# Reading a Nanobody Interface on an ImmA/IrrE Family Metallo-endopeptidase

The target is an ImmA/IrrE family metallo-endopeptidase from a Chloroflexota bacterium; the chain shown may be a single domain of it.

Target sequence: MLHGRARAIEVWRSHHLSIPVDLQRLVSDLELEIVLFPFKGRVNEMIVGETIGLRPGLPRPWFRWFVAHAVGHYVMHVGSTFELEPWQWVNRARDEWQAEEFAACLLGGPDGWSYSARRLGIPDEKYLLVQKLTGPGG

Starting nanobody, the first incumbent: EVQLVESGGGLVQAGGSLRLSCVASGIIDDSSSYAWYRQPPGNERDWVATISSRVIAYADSVKGRFTVSRDNAKNTLYLQMNSLEPEDTATYYCWDLDRWIWGQGTLVTVSS

Folding the sequences together gives this model.
């Protein structure tokens, strides 16, 4: 929890982000790129090196969420960006939790609790997480 | 502001070839990522291909027949379509996936 949130705050400040977060500028600042890839199964997002792969056809709020989630992996999990094997789910679950916290705090910013999901450009399904992590009690 | 304009569509017989162009009206850099989509009549848009500075990827249905390329000096993205089939009939769109900007589309009709 603290690791993902703390890194999101650092990125927010160092890249001078504002609501709604300009992910194109952030991705460019980090020298990352986004491509579409027809993943099999239930995979929606993956990062390999500096390339973020996304499943084609994502609605824009989910596109934004998965980009932010992949950025979280990039900034926090450099030594494990190639951890793509399913049998490593235990370590993957911790990394996924941290990336979820990062995405929520990045896209929500310091005052995310005070905006609607639509204004933040996030999926409705993620709104409670953003409120919890960016709220006054957070 | 970047605007995208597709051209090169038309009527072609099955087995034929077409080259589509997508010209950007603003300055683009080679770090931008673009995609081609197509919308068959009465259907949703389907992903065709993606090109970035490092990666090119294709949908299974077009792999081996279609080739995407970029000429940054001309601010132009290309889609070379070979061995066309009637199922390739669609309006083809280019997309700047970094900026969420779509072109207006160009119609390709493949007759049997």

Structures and outcomes alike are computed, judged from modelled complexes and how well their interfaces score, and nothing here is measured. Residues are numbered sequentially along each chain, not by an antibody scheme.

## Trp95 and the CDR2 loop facing Glu33

The first candidate carries Trp95Ile, in the binder's CDR3. Against the target, it is predicted to perform far worse than the incumbent, which stays in place. In the incumbent, Trp95 rests against the target's Leu36. With isoleucine, the model settles on no trustworthy arrangement, so there are no new contacts to read. Isoleucine is nonpolar too, so the likelier loss is the size and aromatic surface of tryptophan.

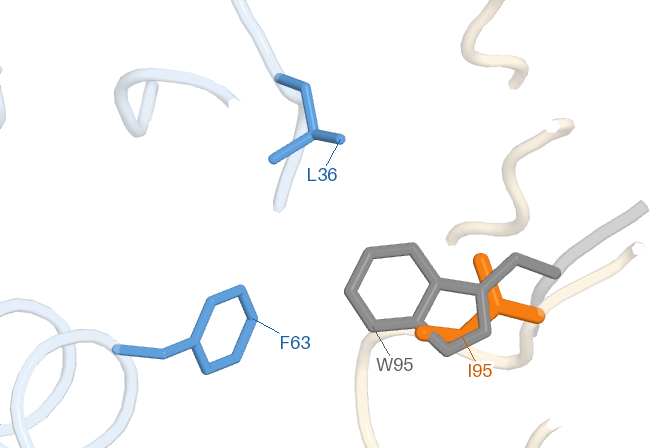
Trp95Ile near the target's Leu36 and Phe63, with the old side chain in gray, the new one in orange and the target's residues in blue. Each close-up shows one of several predicted models, with close polar atoms joined by dashes; the text counts only contacts that most of the models share.

The next candidate tests Ser52Ala, in CDR2. When this substitution is introduced into the incumbent, predicted binding to the target declines sharply, and the incumbent is kept. Ser52 hydrogen-bonds to the target's Glu33, whereas the alanine version yields no pose firm enough to interpret. Alanine has no hydroxyl, so a plausible cost is the lost polar link to Glu33, with no other substitution present to make up for it.

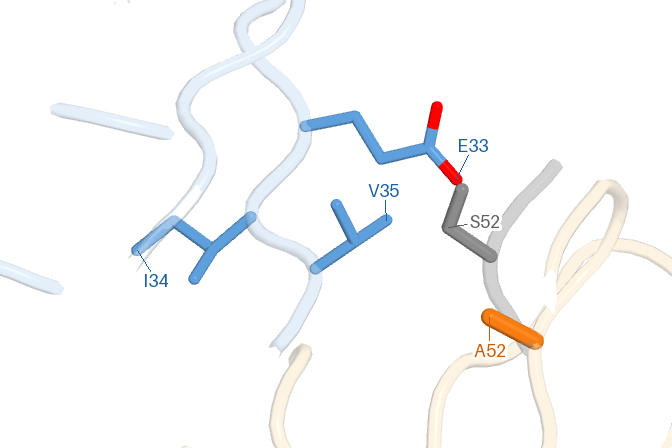
Ser52Ala beside the target's Glu33, Ile34 and Val35.

Ser53Lys + Asp98Asn joins a CDR2 substitution to one in CDR3. Versus the incumbent, the pair is predicted to bind better, and it becomes the new incumbent. Ser53 makes two hydrogen bonds to the target's Glu33, one of them through its backbone; Lys53 keeps only the backbone one. In CDR3, Asp98 has slight contact with the target's Gln24 and Ile34, while Asn98 sits firmly against Gln24. A positive charge near the acidic Glu33 may help, although no salt bridge appears. The two substitutions arrive together, so neither can be credited alone.

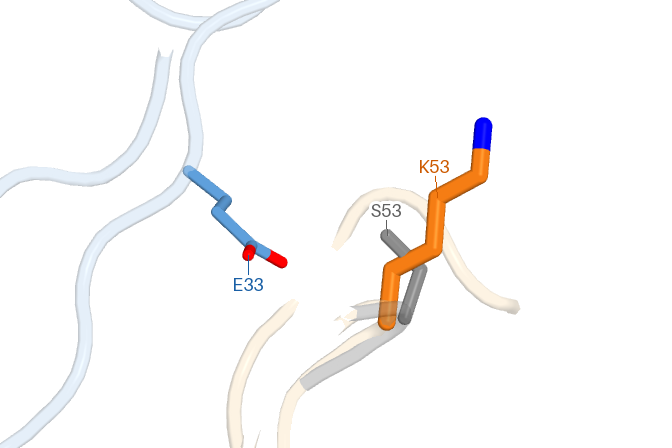
Ser53Lys facing the target's Glu33.

## The CDR2 floor and the arginine beside it

Ala35Asp + Thr50Trp changes one residue in CDR1 and one in CDR2. When both are applied, contact with the target should weaken severely, so the incumbent remains. Ala35 only brushes the target's Leu36, and Thr50 lies against Val35 and Leu36. The modelled complex no longer holds a dependable pose once both are replaced. A negative charge close to nonpolar Leu36 is one likely problem, but the much bulkier tryptophan could be another, and this candidate cannot separate them.

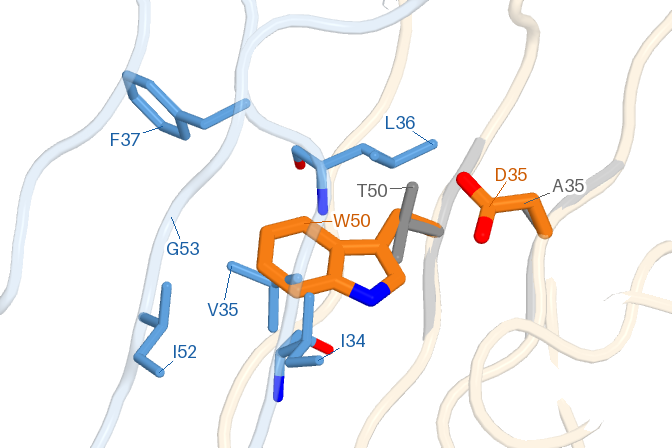
Ala35Asp and Thr50Trp, laid onto the earlier design's pose, near the target's Val35, Leu36 and Phe37.

The next candidate is Ser52His + Arg54Tyr, both in CDR2. These substitutions are expected to make the binder hold the target far worse, and the incumbent stands. This time the pose can be read. His52 gives up the hydrogen bond to the target's Glu33 and leans on Val35 instead. Arg54 had offered Glu33 a salt bridge, a backbone hydrogen bond and close packing; Tyr54 keeps no lasting contact with the target at all. Lys53 also loses its backbone hydrogen bond to Glu33. Some nonpolar contacts appear elsewhere, with Val55 reaching the target's Phe37 and Ala57 reaching Pro38, but they do not rescue the prediction. The likeliest reason is that Glu33 has lost its positively charged partner, though His52 may contribute.

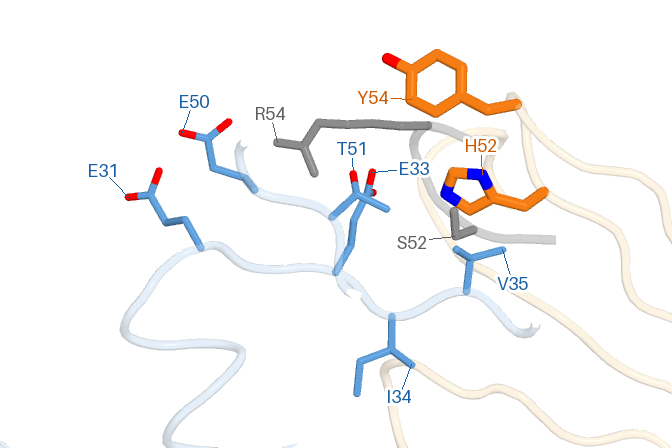
Ser52His and Arg54Tyr near the target's Glu33, Val35 and Glu50.

Trp95Val returns to the CDR3 tryptophan. Our calculations indicate that this substitution strongly disfavors complex formation with the target, and the incumbent is unchanged. Trp95 again starts out against the target's Leu36, and again its replacement leaves no reliable pose. Valine, like isoleucine, is nonpolar but small and not aromatic, so the same inference holds: matching Leu36 in polarity does not seem to be enough.

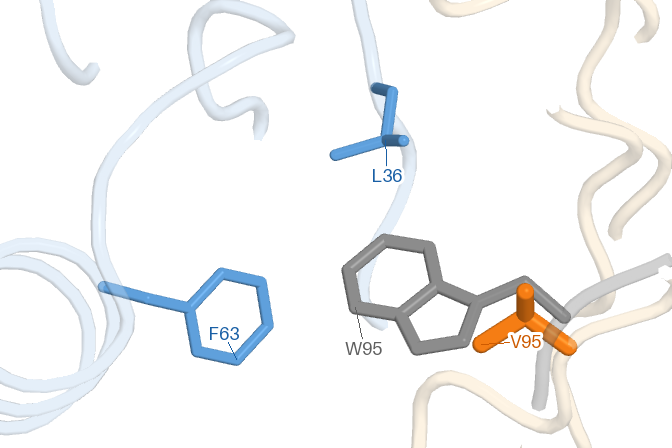
Trp95Val near the target's Leu36 and Phe63.

Arg54Trp replaces the CDR2 arginine by itself. Against the target, this form is predicted to perform far worse than the incumbent, which is retained. Arg54 pairs with the target's Glu33 through charge, a backbone hydrogen bond and packing. With tryptophan, the model finds no arrangement worth trusting. Tryptophan offers plenty of surface but no charge, which suggests that bulk cannot stand in for the salt bridge.

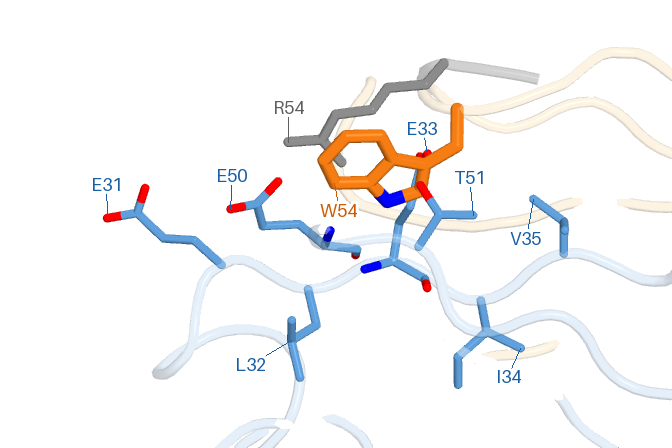
Arg54Trp, laid onto the earlier design's pose, near the target's Glu31, Glu33 and Glu50.

## Where CDR2 and CDR3 share the strand

Lys53Leu + Leu97Ile pairs a CDR2 substitution with one in CDR3. When it is introduced into the incumbent, binding to the target is predicted to decline, plainly rather than drastically, and the incumbent stays. Leu53 keeps the backbone hydrogen bond to the target's Glu33. Leu97 spans the target's Ile34, Val35 and Leu36, while Ile97 touches Leu36 and Phe63. Arg54 gains a side-chain hydrogen bond to the backbone of Glu31, but Thr50 loses its contact with Leu36. Losing the lysine's positive charge near Glu33 may matter, yet the contacts are a mixture of gains and losses and do not settle which substitution is responsible.

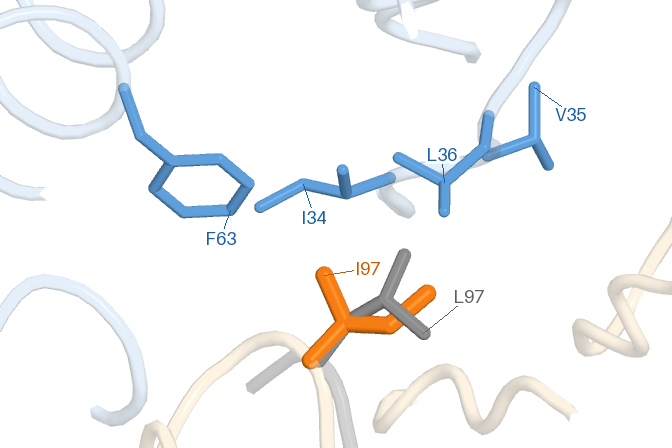
Leu97Ile among the target's Ile34, Val35, Leu36 and Phe63.

Thr50Trp + Arg99Thr again places tryptophan at position 50, now with a CDR3 change. Versus the incumbent, this candidate is predicted to bind far worse, and nothing is carried forward. Thr50 fits against the target's Val35 and Leu36; Arg99 makes only passing contact with Gln24 and Arg60. No pose emerges that would show what the new residues do. Since Arg99 contributes little visible contact, the bulk of Trp50 is the more natural suspect, but it has not been tested alone.

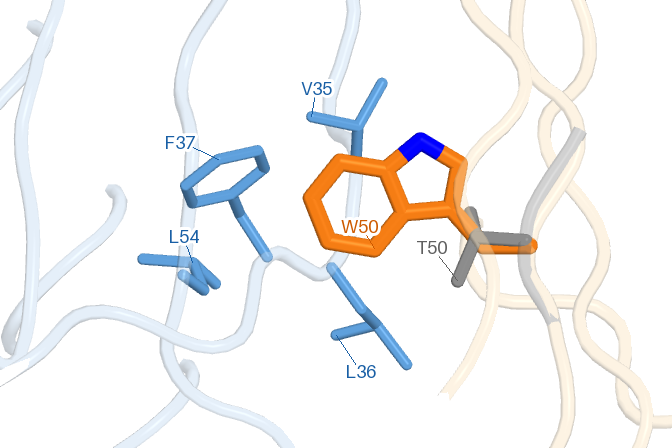
Thr50Trp, laid onto the earlier design's pose, near the target's Val35, Leu36 and Phe37.

Ser52Phe + Trp95Val combines a new CDR2 residue with a CDR3 substitution already seen. When the two are applied, contact with the target should weaken greatly, and the incumbent holds its place. Ser52 starts with its hydrogen bond to the target's Glu33, and Trp95 with its place against Leu36. The model gives no usable picture of either replacement. Trp95Val alone is already predicted to be very damaging, so it could account for this result, and Phe52 cannot be judged separately.

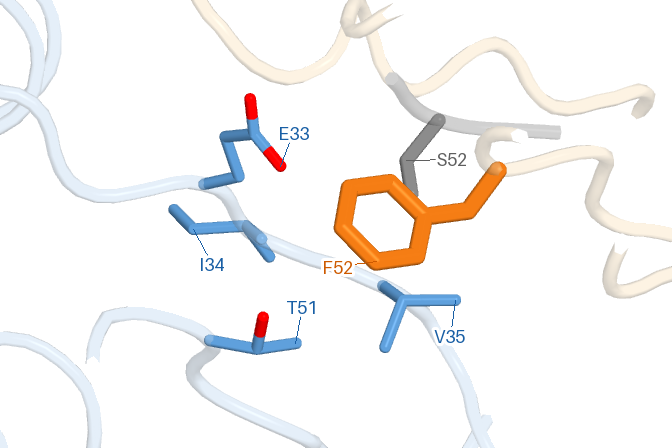
Ser52Phe near the target's Glu33, Ile34 and Val35.

Ser33Thr + Ser52Tyr alters CDR1 and CDR2 together. The pair is predicted to make the binder hold the target far worse, leaving the incumbent as it was. Ser33 uses its side chain to hydrogen-bond to the backbone of the target's Ile34, and Ser52 hydrogen-bonds to Glu33. Neither contact can be traced in the candidate, whose pose is unreliable. Both replacements still carry a hydroxyl, so added size is a more likely difficulty than lost polarity, though at which position is unclear.

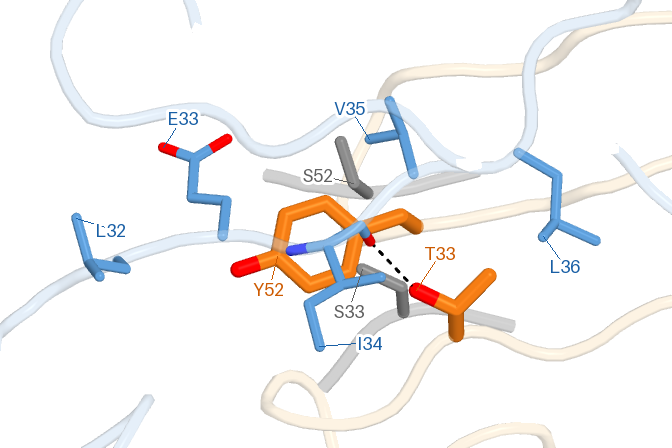
Ser33Thr and Ser52Tyr near the target's Glu33, Ile34 and Val35.

## The far end of CDR2 and the tip of CDR3

Ala57Val is a single substitution toward the end of CDR2. Our calculations indicate that it favors complex formation with the target, and it becomes part of the new incumbent. Ala57 merely skims the target's Leu36 and Phe37; Val57 settles against Phe37. In exchange, Thr50 loses its contact with Leu36, and Val55 its contact with Val35. A somewhat larger nonpolar side chain plausibly suits the nonpolar Phe37, and here the predicted gain belongs to one substitution.

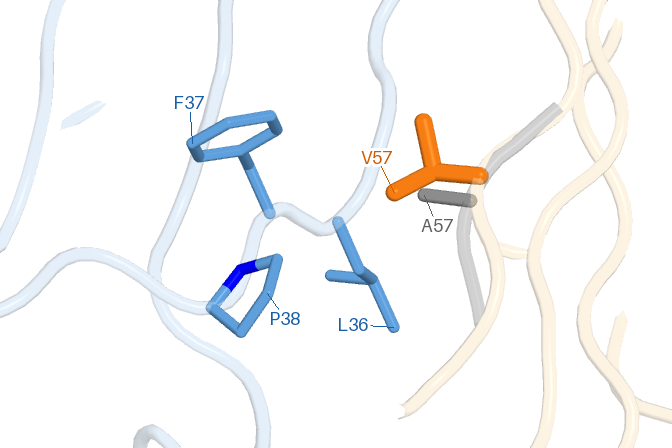
Ala57Val beside the target's Leu36, Phe37 and Pro38.

Asp29Thr + Trp100Leu changes CDR1 and the far part of CDR3. Against the target, this form is predicted to perform far worse than the incumbent, which remains. Neither Asp29 nor Thr29 has a lasting contact with the target. Trp100 lies against the target's Arg60 and Phe63, and Leu100 still reaches both, while Thr50 even regains Leu36. The listed contacts therefore do not explain the size of the drop. The loss of tryptophan's broad aromatic surface is a tentative reason at best.

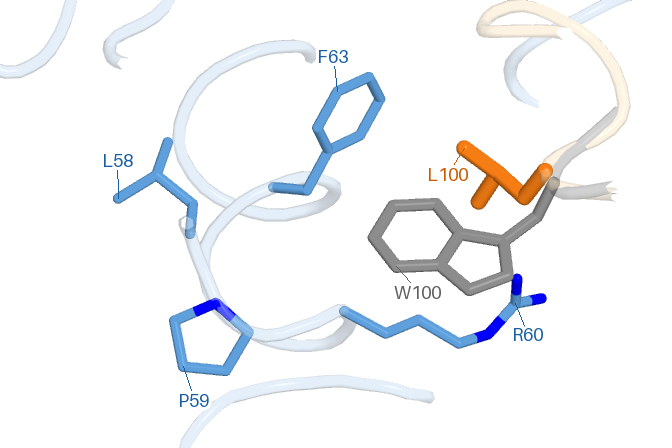
Trp100Leu near the target's Pro59, Arg60 and Phe63.

Ser52Gly + Val55Thr rearranges polar groups within CDR2. When it is introduced into the incumbent, binding to the target is predicted to improve, and the pair is carried forward. Ser52 had both a hydrogen bond and close packing with the target's Glu33; Gly52 leaves only light contact with Glu33 and Val35. Val55, which had touched those same two residues lightly, gives way to a threonine that makes two hydrogen bonds to Glu33, one through its backbone, and also lies against Val35. Arg54 gains side-chain hydrogen bonds to the backbone of Glu31 and Glu50, and Val57 now meets Val35. Thr55 seems to take over the polar role that Ser52 gives up, but the two substitutions were not tested apart.

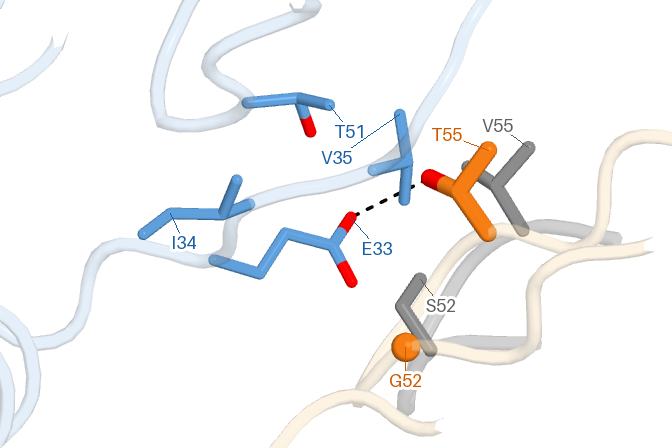
Ser52Gly and Val55Thr near the target's Glu33, Ile34 and Val35.

## CDR1 beside the reshaped CDR2

Ser31Gly + Gly52Phe touches CDR1 and the new glycine. Versus the incumbent, it is predicted to bind far worse, so the incumbent is kept. Ser31 has only faint contact with the target's Gln24 and Ser28, and Gly52 is similarly light against Glu33 and Val35. The candidate's pose is too uncertain to interpret. A large nonpolar ring next to charged Glu33 is a reasonable suspect, although Ser31Gly is not ruled out.

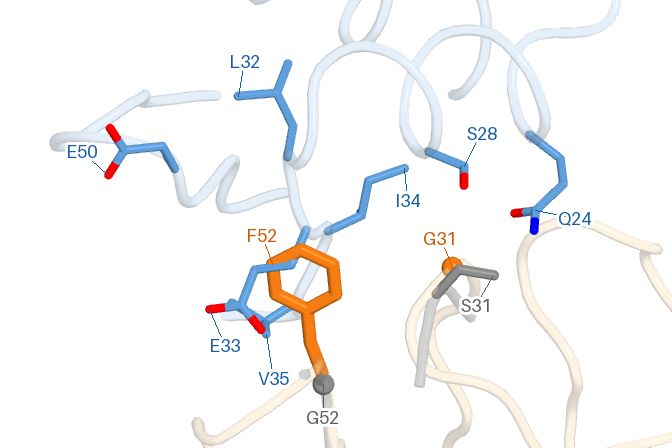
Ser31Gly and Gly52Phe, laid onto the earlier design's pose, near the target's Gln24, Ser28 and Glu33.

Ser33Arg + Arg54Asn moves positive charge from CDR2 to CDR1. When both are applied, contact with the target should weaken drastically, and the incumbent is not replaced. Ser33 hydrogen-bonds to the backbone of the target's Ile34. Arg54 holds Glu33 by a salt bridge, packing and a backbone hydrogen bond, and its side chain reaches the backbone of Glu31 and Glu50. None of this can be confirmed in the candidate, which lacks a dependable pose. Asparagine is polar but uncharged, so it cannot replace the salt bridge; the larger, charged Arg33 may add to the harm.

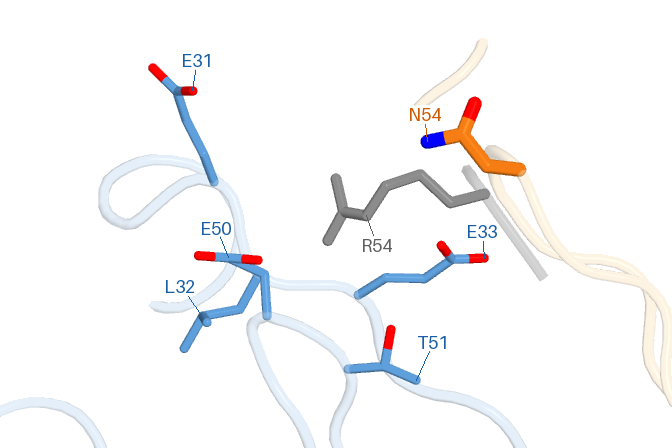
Arg54Asn near the target's Glu31, Glu33 and Glu50.

## The final design and what this target wants

The last incumbent is the overall best. It carries Ser52Gly, Ser53Lys, Val55Thr, Ala57Val and Asp98Asn, and is predicted to bind far better than the start. Whether it binds in reality is unknown.

Final design: EVQLVESGGGLVQAGGSLRLSCVASGIIDDSSSYAWYRQPPGNERDWVATIGKRTIVYADSVKGRFTVSRDNAKNTLYLQMNSLEPEDTATYYCWDLNRWIWGQGTLVTVSS

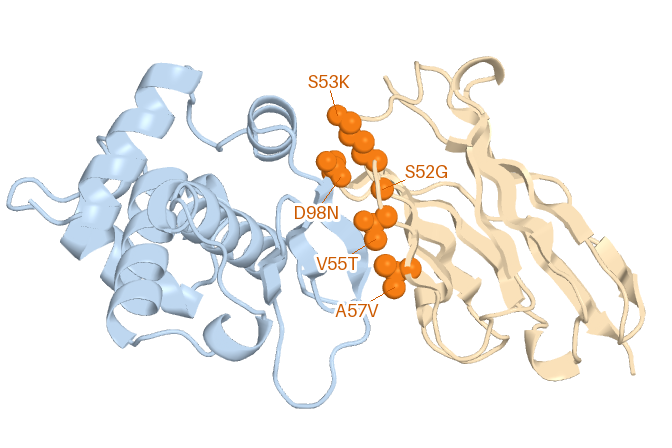
The whole final complex, with the target in pale blue, the binder in pale orange and the side chains that differ from the start as orange spheres.

The predictions favor a binder that answers two neighboring features of the target: the acidic Glu33, and the nonpolar strand running through Val35, Leu36 and Phe37.

For Glu33, position 54 calls for arginine. Tyrosine, tryptophan and asparagine all fare far worse there, and the tryptophan result stands on a single substitution. Lysine at 53 and threonine at 55 belong to the favored design, but each arrived with a partner, so their separate worth is unproven. Position 52 depends on its surroundings: alanine fails alone, while glycine succeeds alongside Thr55. Histidine, phenylalanine and tyrosine all fail there in combinations, so large rings are best avoided.

For the nonpolar strand, valine at 57 is a clear predicted gain over alanine. Threonine at 50 is the safer choice, since both candidates with tryptophan there fail, though never on that change alone. Tryptophan at 95 should stay: isoleucine and valine each fail by themselves, even though Trp95 is not among the final design's listed contacts. Leucine at 97 bridges Ile34, Leu36 and Phe63, and the one candidate with isoleucine there does worse, with the cause unresolved.

At the edges, asparagine at 98 meets Gln24, and tryptophan at 100 covers Arg60 and Phe63; its one replacement, made with a second change, does far worse. Serine at 33 links to the backbone of Ile34, and both candidates that enlarge it fail, again in company. Tyr37 and Trp47 also lie against Leu36 but were never varied, so their importance is only suggested by their contacts.

Above all, the predictions advise against removing the positive charge at 54, trimming Trp95, or crowding position 52.